Target, a type II toxin-antitoxin system RelE/ParE family toxin from Chromatiaceae: MTGKPLIRRKRARRDLEEAADDYFAEGGEALELRFIDAIEHTLNLIADRPAIGSLRYAHALQRSDLRCFQAKRFPYLVFYIEFPDRIDVLRILHGRRDIPTNLQEASGDDDDF

Starting binder, a 72-residue minibinder: MLPPEEREAENIIEYFRRRADELSPEDLERILARLERLMERADRNRSFFFPLFRIYREVKRELRRVRRERRR

A model of the two together, with the target as the first chain:
């Protein structure tokens, strides 16, 4: 049986369409469809295991339960909140263009040798 | 047998694809409106939403193409 229902709020639906338009303009139908596939895959992962998303932006965006997870091979983050009965996808944002570089985590400097 | 929403979507897809070069902008706008309604009802069902969304994007691309050609 599938997990909780996942709802795309209107703003996230608009974000998805805008991003799809951008990728079509960049690389045509093939690139647009690959992007849509990546988003679908990401939402399936989130629905299956909502806790995989990072809370790293929750404080800065004033939403203490806000999680995000990056789509594979695309620089887009899916922002969502898990409720007892559903998961709401609030935004689908470009990680560089829509999130200032100074707010991004420096966890890559955490490498061990 | 498909559920009613999925059967309606399949019928829309067949109609669009069989008649794509015959459809006016007004026809395409009607198809988009039907797909919008179906996608709203698919909010809770990802396995149904994304197939609809892909077709919705395809019809939007066709509408934009037809509008450019009518300006000529």
């Amino acid at each position: 049986m599938t997990g909780k229902p996942l709802i795309r709020r209107k703003r996230a639906r608009r974000d998805l369409e805008e991003a799809a338009d951008d990728y079509f303009a960049e690389g045509g139908e093939a690139l647009e469809l690959r992007f849509i596939d990546a988003i679908e895959h990401t939402l399936n992962l989130i629905a299956d295991r909502p806790a995989i998303g990072s809370l790293r932006y929750a404080h800065a965006l004033q939403r203490s339960d806000l999680r995000c997870f990056q789509a594979k091979r695309f620089p887009y983050l899916v922002f969502y909140i898990e409720f007892p009965d559903r998961i709401d996808v609030l935004r689908i944002l470009h990680g560089r263009r829509d999130i200032p570089t100074n707010l991004q985590e420096a966890s890559g400097d955490d490498d061990d040798f | 047998m498909l559920p009613p929403e999925e059967r309606e979507a399949e019928n829309i897809i067949e109609y669009f694809r069989r008649r794509a070069d015959e459809l006016s902008p007004e026809d395409l706008e009607r198809i988009l409106a039907r797909l919008e309604r179906l996608m709203e009802r698919a909010d809770r069902n990802r396995s149904f939403f994304f197939p609809l969304f892909r077709i919705y994007r395809e019809v939007k691309r066709e509408l934009r193409r037809v509008r450019r050609e009518r300006r000529r």

The site on the target ran from a strand (Leu6 to Arg8) across a helical face, where hydrophobic Leu16, Ala20, Ile36, Ile39 and Leu43 sat among acidic Glu17, Asp21, Glu29, Glu32, Asp37 and Glu40. The binder covered this face mainly with its third helix, while the preceding loop met the strand. All structures and outcomes here were computed by structure prediction, and none was measured.

### Variant 1

Carrying Phe50→Ala + Arg57→Gln, the binder formed a weaker predicted interaction than the incumbent, which was the starting design. Phe50 had rested on the target's Ile36, Ile39, Glu40 and Leu43, whereas alanine reached only Glu40. Gln57 traded salt bridges to the target's Asp21 and Glu32 for hydrogen bonds. Uncovering the hydrophobic patch seemed the likelier cost.

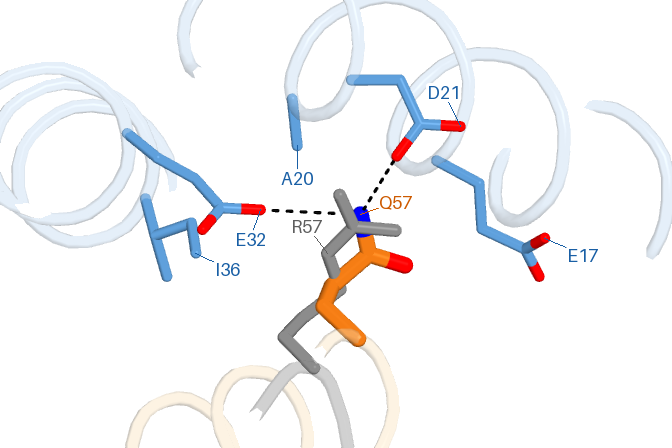
Arg57→Gln, with the old side chain gray, the new one orange, and target residues including Asp21 and Glu32 blue. Dashes in these pictures mark polar contacts in a single prediction; only those that persist from model to model count as bonds in the text.

### Variant 2

Predicted binding by the Phe49→Trp + Phe50→Tyr + Tyr56→Glu variant trailed the incumbent's by a wide margin. Trp49 added contact with the target's Leu16, but Tyr50 lost Ile39 and Leu43, perhaps because its hydroxyl suited that greasy surface poorly. Glu56 paired with the target's Arg13 while bringing negative charge close to Glu17.

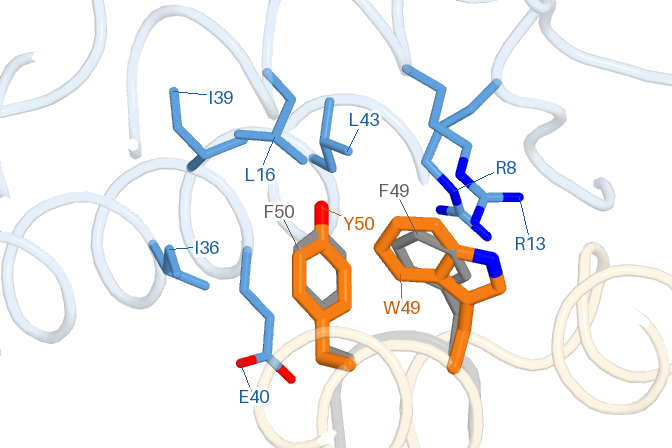
Phe50→Tyr and Phe49→Trp, with the target's Arg8, Arg13, Leu16, Ile39 and Leu43.

### Variant 3

Predicted affinity for Asp43→Asn + Arg61→His went up. In the binder's loop, Asn43 kept the backbone hydrogen bond to the target's Arg8 and bonded further with that residue, plausibly because an amide can donate as well as accept. His61 gave up arginine's salt bridges to the target's Glu29 and Glu32, but stayed against Phe24 and hydrogen-bonded to Glu32. Either substitution could have been responsible, and both were carried forward in the new incumbent.

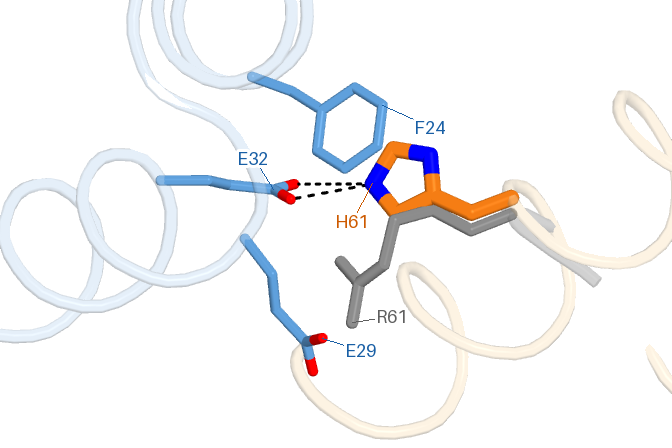
Arg61→His, with the target's Phe24, Glu29 and Glu32.

### Variant 4

Glu36→Gln + Phe50→Ile + Arg57→Tyr brought a large loss in predicted affinity. Gln36 dropped the salt bridge to the target's Arg13, Ile50 no longer reached Ile36 or Ile39, and Tyr57 offered only packing where arginine had paired with Asp21 and Glu32. The binder also shifted on the target, making blame hard to assign.

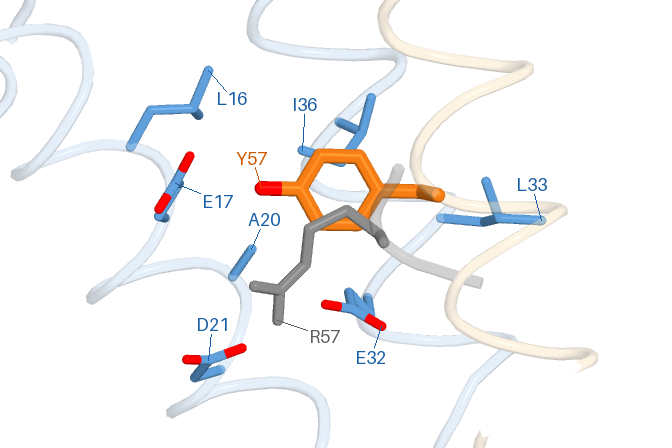
Arg57→Tyr, with the target's Ala20, Asp21, Glu32 and Ile36.

### Variant 5

The Arg44→Gly + Arg46→Gln + Arg70→Leu variant was expected to bind more tightly than the incumbent. Arg44 had leaned on the target's Pro5 and Ile7; Gly44 instead made a backbone-to-backbone hydrogen bond with Leu6, possibly helped by glycine's flexibility. Gln46 stayed on the target's Leu43 and moved its hydrogen bond from Asn44 to Arg8. Position 70 had no steady contact before or after. The substitutions were not tested separately, and this variant became the incumbent.

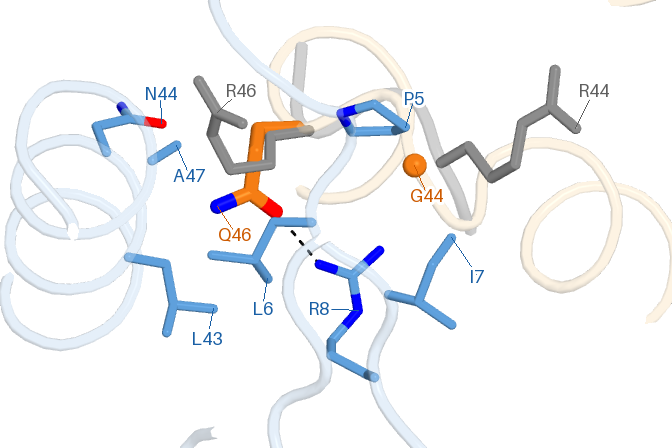
Arg46→Gln and Arg44→Gly, with the target's Pro5 to Arg8, Leu43 and Asn44.

### Variant 6

With Pro4→Asp + Ala20→Ile + Arg57→Gln, predicted affinity was neither raised nor lowered. Binder positions 4 and 20 lay in the first helix, away from the interface. Gln57 again hydrogen-bonded to the target's Asp21 and Glu32, suggesting that the charge was dispensable and that Ala50 had been the problem in variant 1.

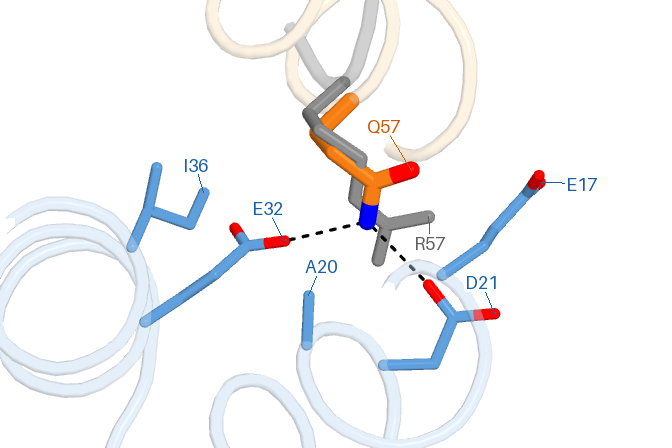
Arg57→Gln, with the target's Ala20, Asp21 and Glu32.

### Variant 7

Carrying Phe48→Tyr + Arg57→Gln + Arg64→Ala, the binder roughly matched the incumbent in modelled binding. Position 48 stayed clear of the target, and Gln57 behaved as before. Ala64 removed a salt bridge to the target's Asp21 at no evident cost, as often happens with exposed pairs at an interface's edge.

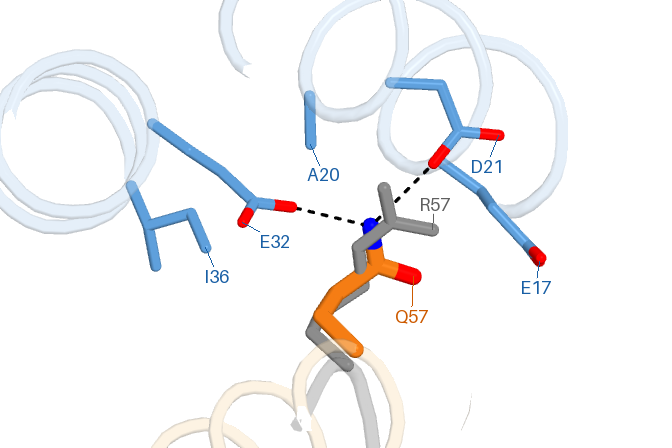
Arg57→Gln, with the target's Glu17, Asp21 and Glu32.

### Variant 8

Predicted binding by Phe49→Trp + Arg64→Ser resembled the incumbent's. Phe49 had touched only the target's Arg8, and the larger indole extended to Arg13 and Leu16 without a net benefit. Ser64 lost the pairing with the target's Asp21. Tryptophan's tolerance here pointed to Tyr50 or Glu56 as the trouble in variant 2.

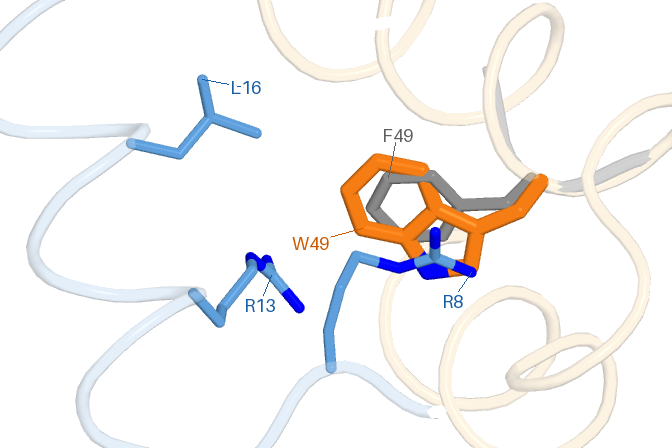
Phe49→Trp, with the target's Arg8, Arg13 and Leu16.

### Variant 9

Predicted affinity for Phe50→Ile + Phe53→Ser + Arg54→Phe went down sharply. Phe53 had covered the target's Leu16, Glu17 and Ile36, and both Ser53 and Ile50 merely grazed the surface. Phe54 kept contact with the target's Ile36 but could not replace arginine's salt bridges to Asp37 and Glu40. Stripping the hydrophobic center probably explained much of the fall.

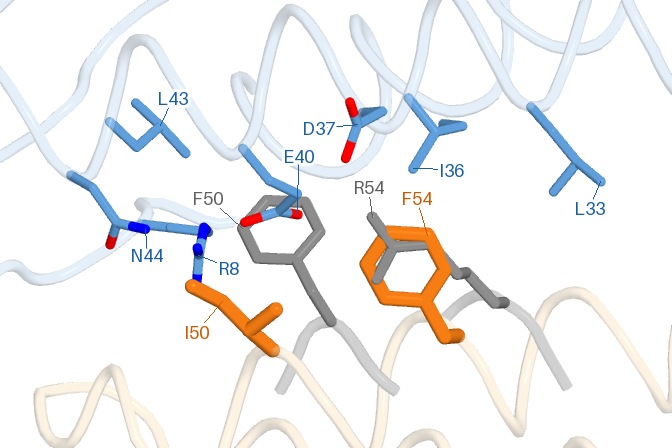
Phe50→Ile and Arg54→Phe, with the target's Ile36, Asp37, Glu40 and Leu43.

### Variant 10

Phe49→Trp + Glu58→Lys gave no real change in predicted affinity. Trp49 again spread onto the target's Arg13 and Leu16, and Lys58 turned a like-charge approach to Glu29 into a salt bridge. Losses elsewhere, including the hydrogen bond from the binder's Tyr56 to the target's Glu17, may have offset these gains.

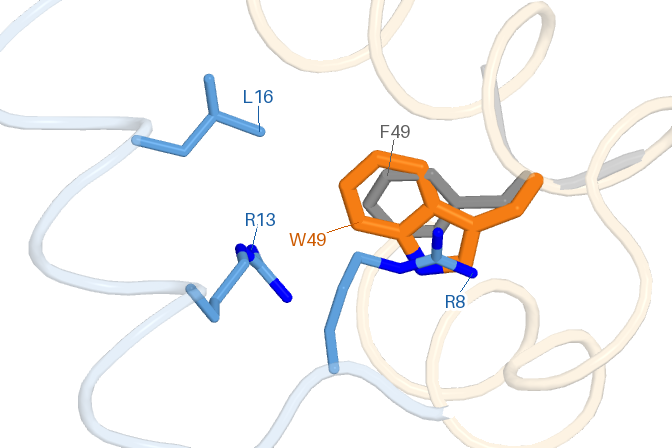
Phe49→Trp, with the target's Arg8, Arg13 and Leu16.

### Variant 11

The Gln46→Phe + Phe49→Trp variant was expected to bind less tightly than the incumbent. Phe46 lay against the target's Leu6, Leu43 and Asn44 but could not hydrogen-bond to Arg8, and the backbone bond from the binder's Gly44 to Leu6 disappeared. Since Trp49 made its usual contacts and had been tolerated in variants 8 and 10, Phe46 was the likelier cause.

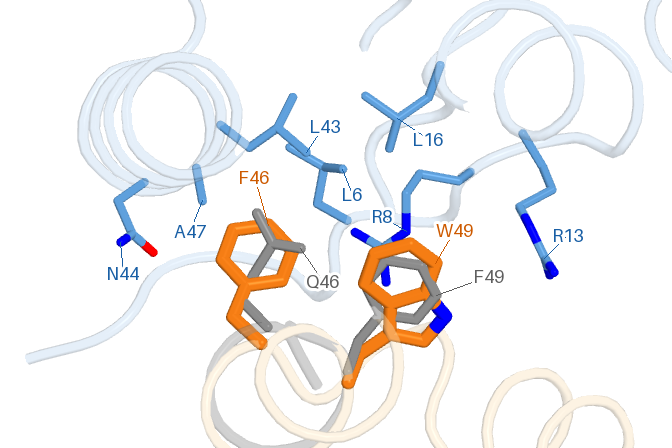
Gln46→Phe and Phe49→Trp, with the target's Leu6, Arg8, Leu16, Leu43 and Asn44.

### Variant 12

With Phe49→His + Arg54→Val + Arg64→Lys, predicted affinity was lowered. His49 still met the target's Arg8, and Lys64 preserved the salt bridge to Asp21. Val54 kept only the target's Leu33, losing Ile36, Asp37 and Glu40. That short side chain was the main suspect, though the more polar His49 could have contributed.

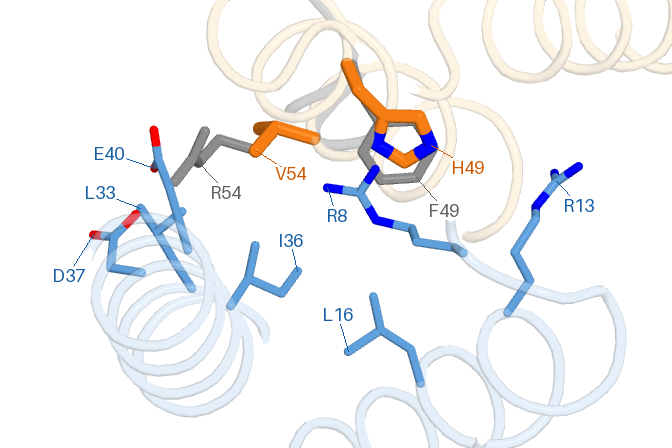
Arg54→Val and Phe49→His, with the target's Arg8, Leu33, Ile36, Asp37 and Glu40.

### Variant 13

Carrying Arg54→Asn + Arg57→Trp, the binder formed a far weaker predicted interaction than the incumbent. Asn54 only brushed the target's Leu33 and Ile36. Trp57 lay across the target's Glu17, Ala20, Asp21 and Glu32 without salt bridges, and the binder's Tyr56 lost its hold on Glu17. Too little reach at 54, too much bulk at 57, or both could have been responsible.

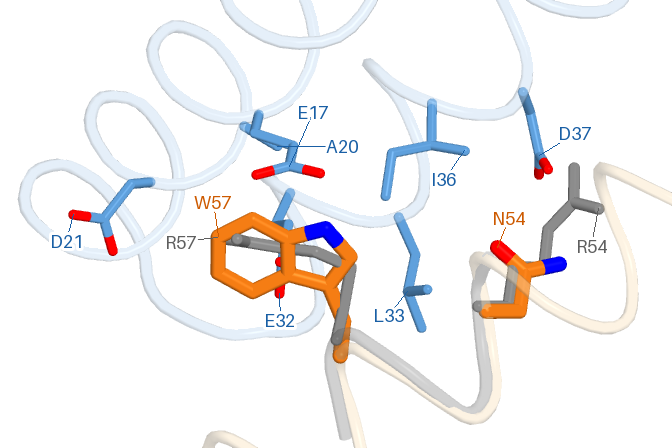
Arg57→Trp and Arg54→Asn, with the target's Glu17, Asp21, Glu32, Leu33 and Asp37.

### Variant 14

Predicted binding by Gln46→Asn + Arg54→Gln was close to the incumbent's. Asn46 kept the hydrogen bond to the target's Arg8 and added one to Asn44. Gln54, longer than valine or asparagine, still rested on the target's Leu33 and hydrogen-bonded to Asp37. Reach and polarity apparently mattered more there than charge.

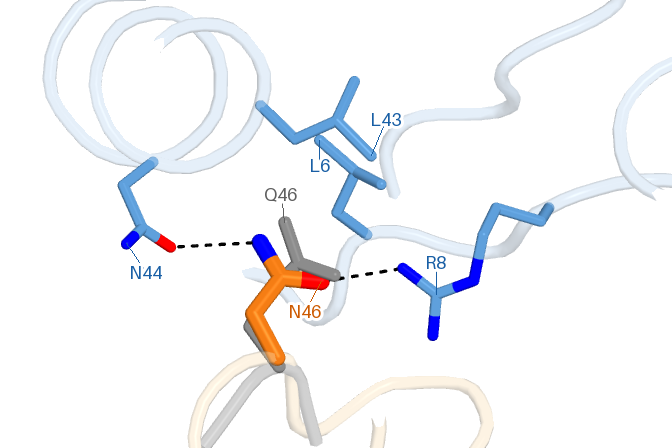
Gln46→Asn, with the target's Leu6, Arg8, Leu43 and Asn44.

### Variant 15

Predicted affinity for Phe49→Ala + Phe50→Arg + Tyr56→Gly fell steeply. Ala49 scarcely reached the target's Arg8, and Gly56 left Glu17 altogether. Arg50 formed a salt bridge with the target's Glu40 but abandoned Ile36, Ile39 and Leu43. A charge pair was evidently poor compensation for the lost aromatic rings, and glycine may also have loosened the helix.

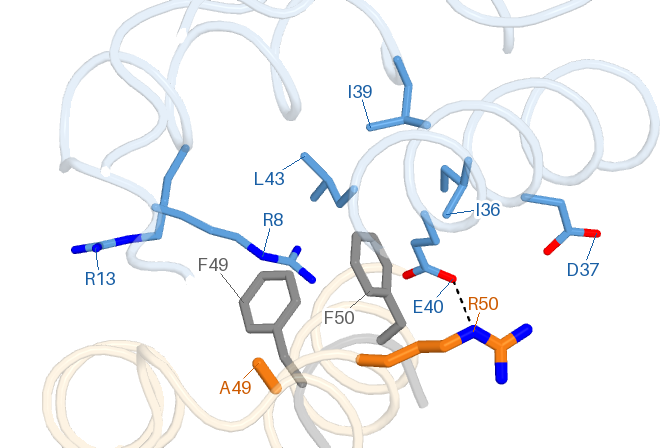
Phe50→Arg and Phe49→Ala, with the target's Arg8, Ile36, Ile39, Glu40 and Leu43.

### Variant 16

Arg57→Met + Glu58→Lys left predicted affinity about the same. Met57 lay along the target's Glu17, Ala20, Asp21 and Glu32, while Lys58 again paired with Glu29. Methionine touched the same residues as Trp57 had, hinting that flexibility counted for more than polar bonding at this position.

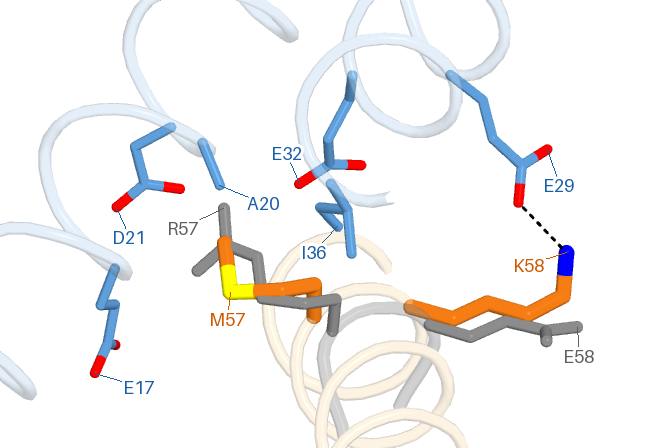
Arg57→Met and Glu58→Lys, with the target's Ala20, Asp21, Glu29 and Glu32.

### What the target favored

The best design was variant 5, which combined Asp43→Asn + Arg44→Gly + Arg46→Gln + Arg61→His + Arg70→Leu and had a confidently predicted interface.

Final sequence: MLPPEEREAENIIEYFRRRADELSPEDLERILARLERLMERANGNQSFFFPLFRIYREVKHELRRVRRELRR

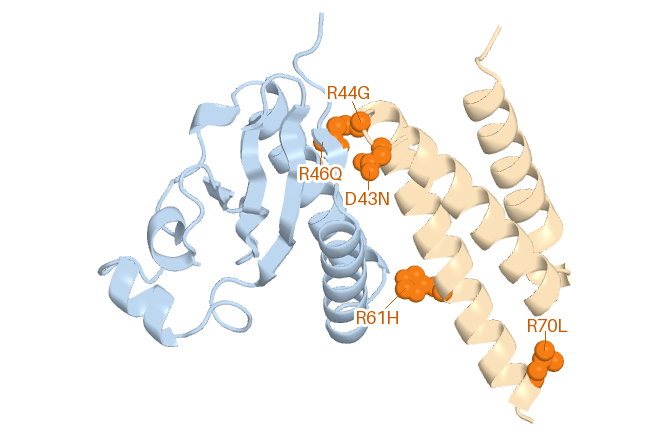
The final complex, with the target pale blue, the binder pale orange and side chains that differ from the start as orange spheres.

The predictions favored a hydrophobic center, with the binder's Phe50 on the target's Ile36, Ile39 and Leu43, and Phe53 on Leu16 and Ile36. Every variant replacing Phe50 or its neighbors Phe53 and Tyr56 fared worse, although always alongside other substitutions. Binder position 49 accepted phenylalanine or tryptophan.

Against the target's Leu6 to Arg8, the predictions favored hydrogen bonding from the binder's Asn43, the Gly44 backbone and an amide at 46. His61, beside the target's Phe24 and Glu32, arrived with Asn43 and shared the credit.

Along the acidic rim, long, flexible binder side chains did best: arginine or glutamine at 54, and arginine, glutamine or methionine at 57. Charge at 58 and 64 made little apparent difference. The predictions argued against aromatic rings at 46, 54 or 57, short side chains at 54, and trading central hydrophobic packing for a salt bridge.